Redesigning a minibinder for a Microbulbifer response regulator

The target, a DNA-binding response regulator from Microbulbifer: MKPVSGYRILLLEDDQQLAELTLRFLSTRRCEVIHAASGKDFLKALHHRDYDLIIADVVLPDASGLQLLEQCRHQINCPLIFLSALSSVSDQVTGLDLGACDYLVKPVDPELLWAKITANIRNAKRPTLVSDICFGPLQIDLTTRAASIYGDVIELTANEFDLLLIFAEQPTQLLSREYLFRRVIGREFDGLDRVVDMRVSRLRKKLDSFNDGVAIRSIRGRGYALHTTAGNG

The starting binder, 82 residues long: DESDLDEIVEILEARFADLVAKAESSSDDDSEEIILELEFYIAQLRNYIRTLERRPHRGPASPDIIRRLRELLRRLRRRRRR

Structure prediction before any mutation:
């Protein structure tokens, strides 16, 4: 019997131990998980059922997940997330250009994986633009360039909005100063420029003015990450 | 490239400490879910380490980085149940 309140997820992963733990994790979130260990099993699963979301590894022993997506993209009627140990910019760009909704690099925080699953399923069900970004109580409307926490608008400069958007595109992941500098300024980081640190400080101060919501955590000497401040156990 | 891997190791060590602390401070019911999340994280790390050891495009990672990741994996697996 199909779970009343859960999602149906197709998991393409050849590592049996990882697949089993992924299935068990998603089951705690009331998901029904169909596991395909190969490209052939994946194609069979696509023909048998509809899915709310697909999680696929890029590297498989008998195929590339990127090549597989290219072959069958017209048969896929739901969002797809790549979850891969390969982190190159080229692989990530290729996956997204082929129509994947997200590309996550292992090891991914289980809370982030779940947030991405729910966000992508929700966005696929919207009749309007897929331009909204949500992370916990944070909501970003790309059309109006407005951000809010629990529905309360955050007053941001254009630079602060762009920086928040960069964080919200990859929540909980550590973003290096080099990466942020390149995304914000558009040129190579020279190691001495403090503009990123100043902009993060201003943005963090504005986020911290809310009693609860999201915060930017600094990892000493390494960079920054966006997290929820929810401590509800 | 190797500096990127050192940064990844430091991030993973910090995340491991956070997950262990969360598991140790939780109630029994929450502890089972957190332990499962930790086991899922460990499985991903193991898969990641194997990929680094056999990188098809760049050759194997530095022996120092692989050793640090394997030590992290061993520490994660030694975690005791309450």
């Amino acid at each position: 019997m199909k779970p009343v309140s859960g999602y149906r997820i197709l998991l393409l992963e050849d590592d049996q131990q990882l697949a089993e733990l992924t299935l068990r994790f998603l089951s705690t979130r009331r998901c029904e998980v169909i596991h395909a260990a190969s490209g052939k099993d994946f194609l069979k699963a696509l023909h048998h059922r509809d899915y709310d979301l697909i999680i696929a590894d890029v590297v498989l022993p008998d195929a590339s997940g990127l090549q597989l997506l290219e072959q069958c993209r017209h048969q896929i009627n739901c969002p797809l997330i790549f979850l891969s140990a390969l982190s190159s910019v080229s692989d990530q760009v290729t996956g997204l250009d082929l129509g994947a909704c997200d590309y996550l690099v292992k090891p991914v925080d289980p809370e982030l994986l779940w947030a991405k699953i729910t966000a992508n399923i929700r966005n696929a069900k919207r009749p309007t633009l897929v331009s909204d970004i949500c992370f916990g109580p944070l909501q970003i409307d790309l059309t109006t360039r407005a951000a809010s926490i629990y529905g309360d608008v955050i007053e941001l400069t254009a630079n602060e909005f762009d920086l928040l958007l960069i964080f919200a595109e990859q929540p909980t992941q550590l973003l290096s100063r080099e990466y942020l500098f390149r995304r914000v300024i558009g040129r190579e980081f020279d190691g001495l420029d403090r503009v990123v640190d100043m902009r993060v400080s201003r943005l963090r101060k504005k986020l911290d003015s809310f009693n609860d919501g999201v915060a930017i955590r600094s990892i000493r000497g390494r960079g920054y990450a966006l997290h929820t401040t929810a401590g509800n156990g | 490239d190797e500096s990127d891997l050192d940064e990844i190791v430091e991030i993973l060590e910090a995340r491991f400490a956070d997950l262990v602390a969360k598991a140790e401070s939780s109630s029994d019911d929450d502890s089972e879910e957190i332990i499962l999340e930790l086991e899922f994280y460990i499985a991903q790390l193991r898969n990641y380490i194997r990929t680094l050891e056999r990188r098809p495009h760049r050759g194997p990672a530095s022996p120092d980085i692989i050793r640090r990741l394997r030590e992290l994996l061993r520490r994660l697996r030694r975690r005791r149940r309450r």

The site on the target combines a nonpolar helical patch (Leu18, Leu21, Phe25, Pro110, Leu113) with loops carrying Asp15, Ala85 to Ser87, and Lys106 to Asp109. The binder meets it mainly through its second helix. Nobody has measured binding here; every structure and outcome is a computed prediction. Each variant is built on the current lead, initially the starting binder, and substitutions always refer to the binder.

1. Introducing Leu12Ile/Tyr41Arg sharply decreases predicted affinity. Both original side chains rest against the target's Pro107, and the variant has no reliable docked position. Trading an aromatic ring for a flexible, charged chain may spoil that packing, though the substitutions aren't separated.

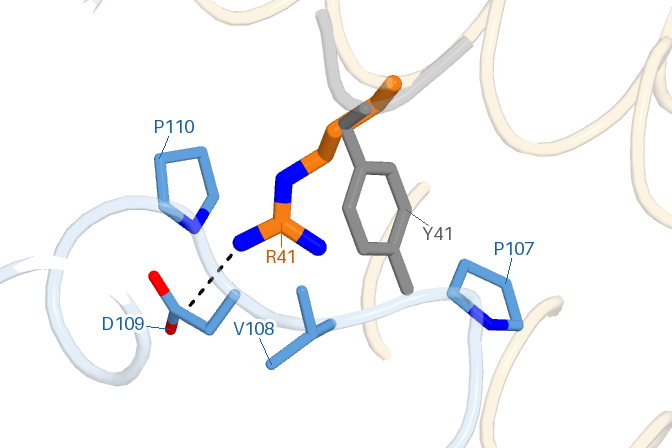
Tyr41Arg beside target Pro107 to Pro110, with the old side chain gray, the new one orange and target residues blue. The close-ups each come from a single predicted structure, whose polar contacts are dashed; the description keeps to bonds found in a majority of the models.

2. The Arg15Tyr/Phe40Thr/Arg50Val variant is predicted to bind far less strongly than the current lead. Phe40 normally fills the target's nonpolar patch, while the arginines form salt bridges with target Asp109 and Asp15. Threonine is much smaller and both charges are gone, which could explain why no convincing complex emerges.

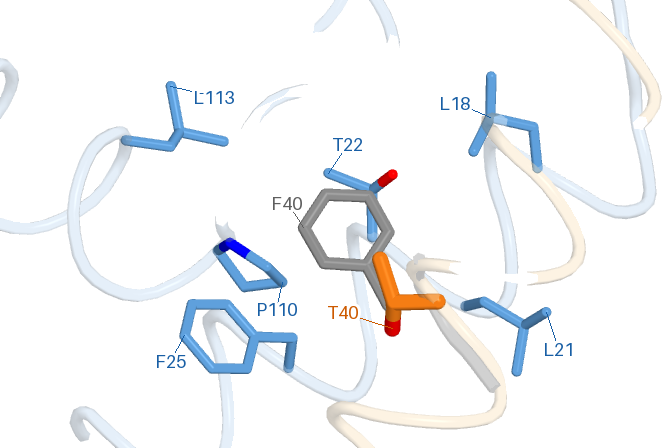
Phe40Thr among target Leu18, Leu21, Thr22, Phe25, Pro110 and Leu113.

3. My read on Glu7Arg/Asp30Ser/Phe40Glu: probably a large loss in predicted affinity. Again the binder's placement is uncertain. Glu7 and Asp30 have no lasting target contacts, so suspicion falls on position 40, where a carboxylate would be costly to bury among leucines.

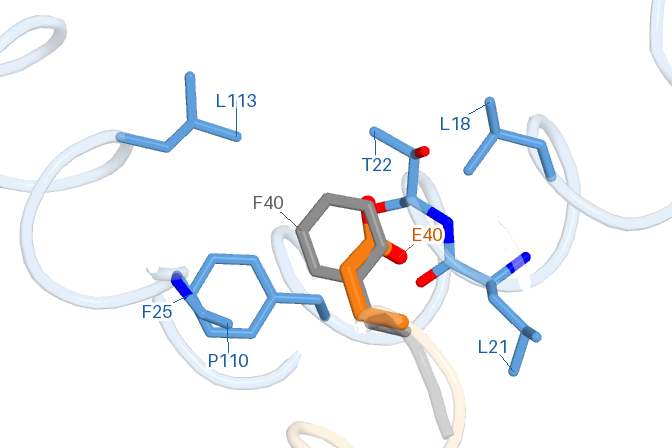
Phe40Glu laid onto the earlier design's pose, near target Leu18, Leu21, Phe25 and Leu113.

4. Making Glu7Ser/Leu36Gln lowers computed affinity. Leu36 lies against target Arg24 and Phe25, whereas glutamine only grazes Thr28. The binder's Arg15 and Glu37 also lose their salt bridges. Position 7 stays off the interface, so the likelier cause is a polar group replacing nonpolar packing.

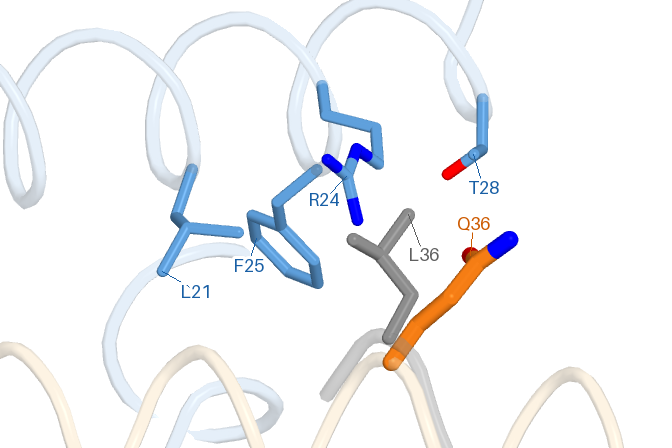
Leu36Gln with target Leu21, Arg24, Phe25 and Thr28.

5. With Glu7Ser/Lys22Arg/Arg46Pro, modelled binding is weaker than the current lead's. Arg46's hydrogen bond to target Gln17 disappears, as does Lys22's faint contact with target Glu111. The binder shifts, breaking salt bridges to target Arg24 and Arg29. Proline lacks the backbone NH a helix needs, so it may distort the main binding helix.

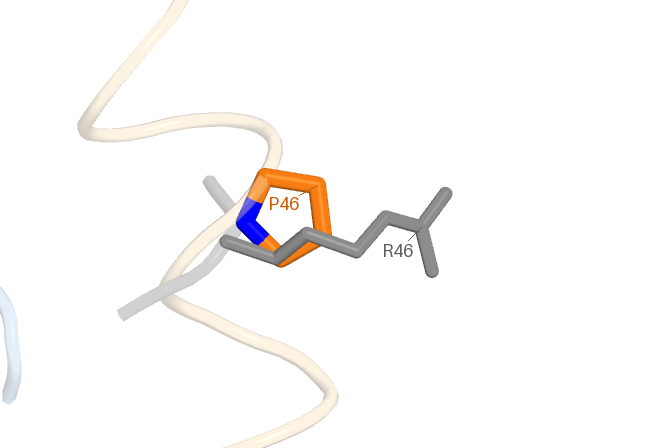
Arg46Pro with the old binder laid onto the new pose, and no target residue close enough to draw.

6. For Gln44Met/Asn47Glu/Arg50Lys, I read a steep drop in expected affinity. In the current lead, Gln44 hydrogen-bonds to the backbone of target Val108, Asn47 to target Asp15 and Lys106, and Arg50 pairs with that same aspartate. The variant finds no dependable pose. Methionine cannot replace the backbone bond, and glutamate would likely repel the aspartate.

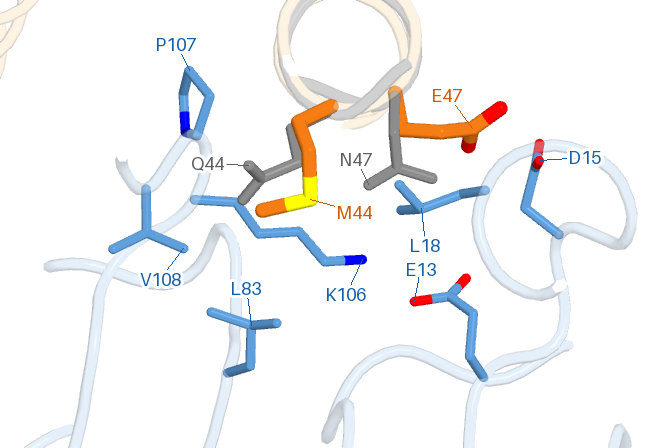
Gln44Met and Asn47Glu near target Asp15, Leu18, Lys106, Pro107 and Val108.

7. Introducing Lys22Ala/Tyr48Phe leaves predicted affinity essentially unchanged. Phenylalanine covers target Ala85, Lys106 and Pro107 just as tyrosine does, suggesting the hydroxyl adds little. Lys22's brush with target Glu111 also looks dispensable. The current lead stays.

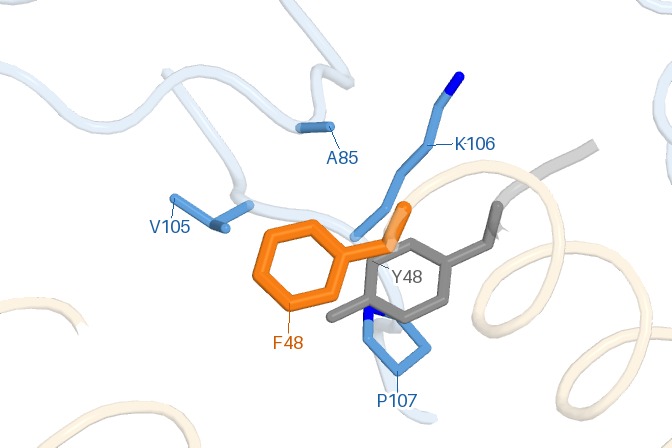
Tyr48Phe with target Ala85, Val105, Lys106 and Pro107.

8. The Glu37Gln/Tyr48Arg variant is predicted to bind more strongly than the current lead. Gln37 still packs against target Phe25 and Pro110. It gives up a salt bridge to target Arg29, but turns an awkward approach to the negative Glu111 into a hydrogen bond. Arg48 hydrogen-bonds to target Ser87 and the backbones of Ala85 and Lys106, which the tyrosine did not. The binder also shifts, bringing its Thr51 against target Val59. Either substitution could drive the gain, and both are carried forward.

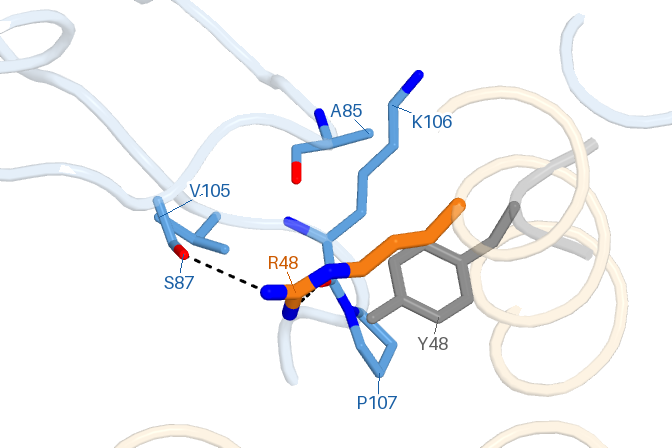
Tyr48Arg with target Ala85, Ser87, Val105, Lys106 and Pro107.

9. Asp1Glu/Arg48Asp reads as a probable loss in computed affinity. Aspartate still touches target Ala85 and Lys106 but makes none of arginine's hydrogen bonds, and position 1 loses only a glancing contact. The binder moves, drawing its Phe40 away from target Phe25. A short acid seems a poor match for backbone carbonyls, offering neither arginine's donors nor a ring's broad surface.

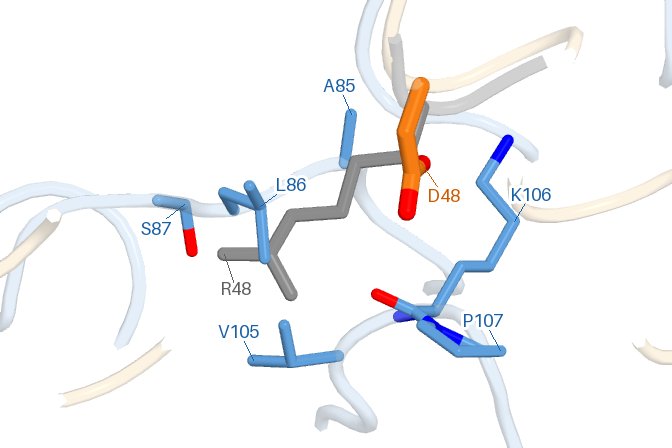
Arg48Asp with target Ala85 to Ser87 and Val105 to Pro107.

10. Putting Glu10Ala/Leu36Val into the binder leaves modelled affinity about where it was. Valine packs against target Arg24 and Phe25, so a smaller nonpolar residue appears adequate at 36. Glu10's salt bridge to target Arg194, outside the main site, goes without evident cost. Neither substitution is kept.

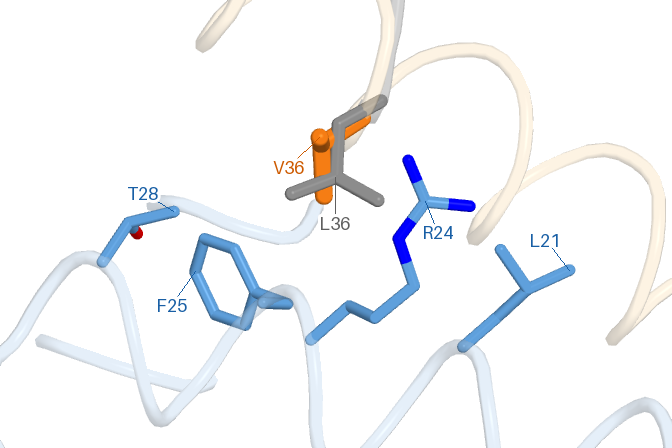
Leu36Val with target Leu21, Arg24, Phe25 and Thr28.

11. For Ala43Glu/Leu52Asn/Ser62Asp, predicted binding is stronger than the current lead's. Ala43 reaches only target Leu18, while the longer glutamate also lies along Gln17 and Leu21. Asn52 turns a marginal contact with target Ala85 into a backbone hydrogen bond, and Asp62 stays clear of the target. These gains apparently outweigh placing Glu43 near the negative target Asp15 and losing Arg48's bonds to target Ala85 and Ser87. All three are carried forward, with the credit undivided.

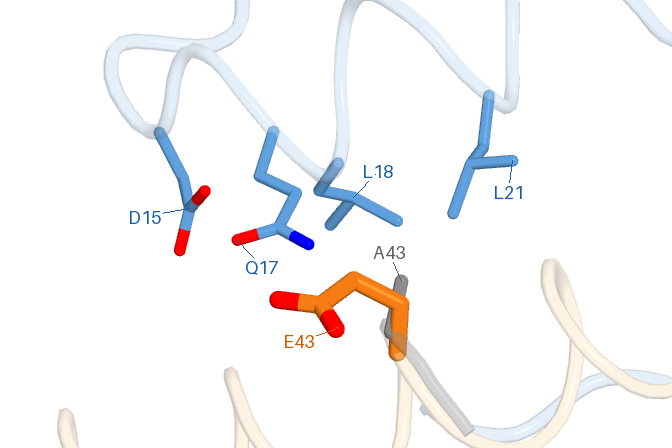
Ala43Glu with target Asp15, Gln17, Leu18 and Leu21.

12. My read on Ala17Glu/Glu33Asp: probably a gain in predicted affinity. Position 17 makes no persistent target contact, and Asp33, like the glutamate, pairs with target Arg29 while sitting near Glu111. Elsewhere, binder Tyr41 adds packing on target Val108, and binder Asn47 on target Asp15. The substituted residues' own contacts don't explain the gain. This variant becomes the current lead.

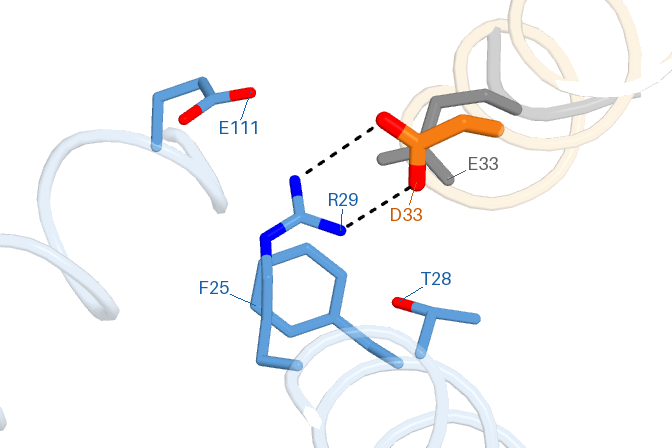
Glu33Asp with target Phe25, Thr28, Arg29 and Glu111.

13. Introducing Ser31Ala/Glu39Arg greatly decreases expected affinity. Position 31 is off the interface before and after. Arg39 keeps glutamate's packing on target Leu21 but puts a positive charge beside target Arg24, and the binder's Arg50 loses its salt bridge to target Asp15. Charge repulsion is the plausible trigger.

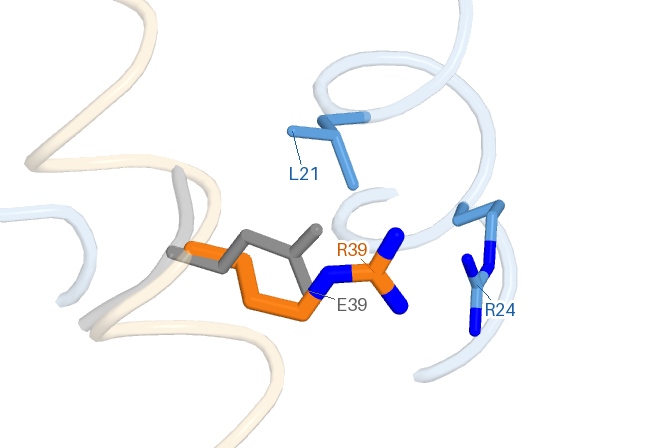
Glu39Arg with target Leu21 and Arg24.

14. The Leu12Ile/Tyr41Phe/Pro63Tyr variant is predicted to bind less strongly than the current lead. Tyr41 spans target Pro107 to Pro110, but phenylalanine retains only Pro107 and Val108. Ile12 gains contact with target Pro107 as binder Ile8 loses it, and position 63 stays away from the target. The ring's reduced reach may account for the decline.

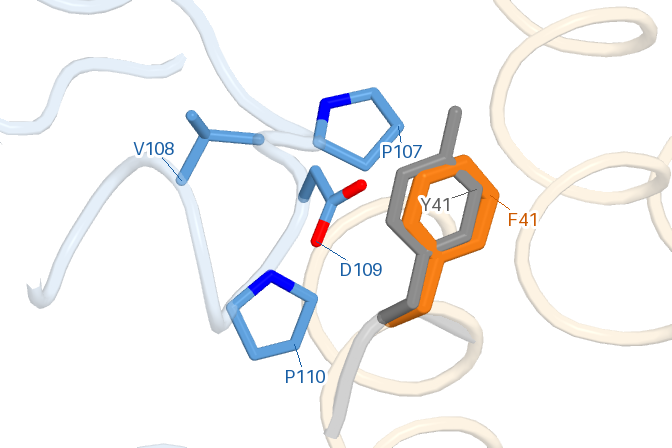
Tyr41Phe with target Pro107, Val108, Asp109 and Pro110.

15. For Arg55Met/Arg70Lys, I see probably no real difference in computed affinity. Methionine rests on target Leu86 as arginine does, suggesting this contact relies on the chain's nonpolar length more than its charge. Position 70 doesn't engage the target either way. The current lead stands.

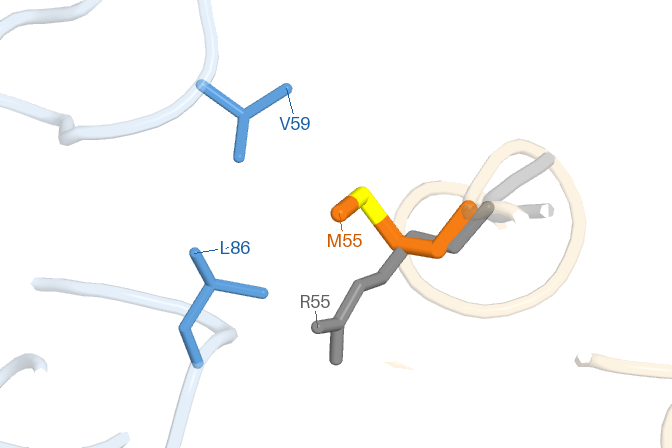
Arg55Met with target Val59 and Leu86.

16. Making Leu12Ile/Tyr41Phe lowers predicted affinity, so the decline in variant 14 doesn't require Pro63Tyr. Again Ile12 touches target Pro107, while Phe41 lets go of target Asp109 and Pro110. Tyrosine's hydroxyl probably helps it cover this stretch, although Leu12Ile accompanies every change at 41 and could share the blame.

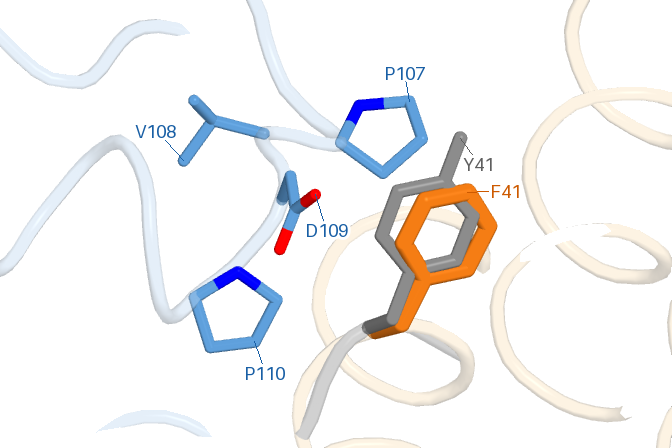
Tyr41Phe alongside target Pro107 to Pro110.

17. With Asp1Gly/Glu39Arg, modelled binding is much weaker than the current lead's. Position 1 has no stable target contact, and Arg39 again packs on target Leu21 close to Arg24. The same large loss with a different companion substitution points strongly to Glu39Arg, most likely through repulsion.

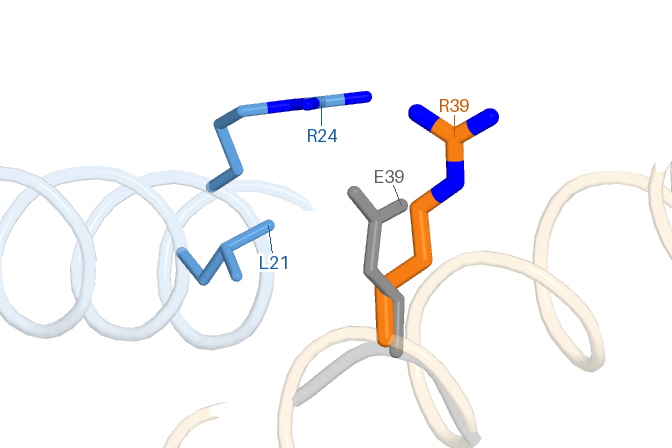
Glu39Arg beside target Leu21 and Arg24.

The best design overall is variant 12, which carries Ala17Glu/Glu33Asp/Glu37Gln/Ala43Glu/Tyr48Arg/Leu52Asn/Ser62Asp. It has a confidently modelled interface and is predicted to bind far better than the starting binder.

Its sequence: DESDLDEIVEILEARFEDLVAKAESSSDDDSEDIILQLEFYIEQLRNRIRTNERRPHRGPADPDIIRRLRELLRRLRRRRRR

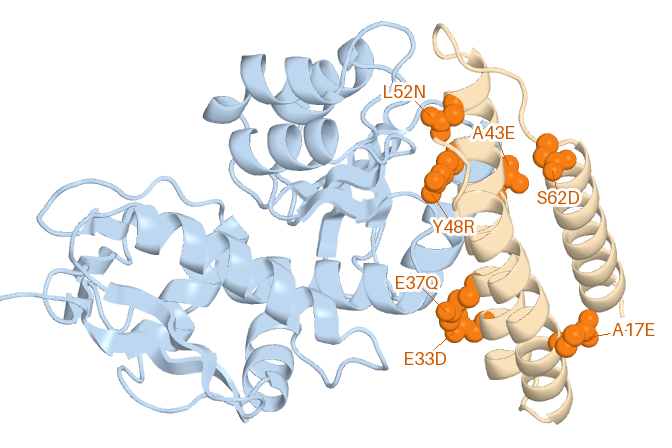
The whole final complex, with the target pale blue, the binder pale orange and side chains that differ from the start as orange spheres.

So what does this target want? The predictions favor a helix that sets a large nonpolar ring, Phe40, into the target's leucine-rich patch. Tyr41 should lie along target Pro107 to Pro110, with leucine or valine at binder position 36 against target Arg24 and Phe25.

Around that core, they favor well-placed polar groups: binder Gln44, Arg48 and Asn52 for the target's loop backbones, Asn47 and Arg50 for target Asp15, Gln37 for target Glu111, and Asp33 for target Arg29. A longer side chain at binder position 43 adds packing, and position 55 accepts arginine or methionine. Most of these preferences rest on grouped substitutions.

The clearest thing to avoid is a positive charge at binder position 39. The predictions also disfavor variants with a small or charged residue at 40, glutamine at 36, proline at 46, aspartate at 48, a replacement for Tyr41, or a disrupted polar network at 44, 47 and 50.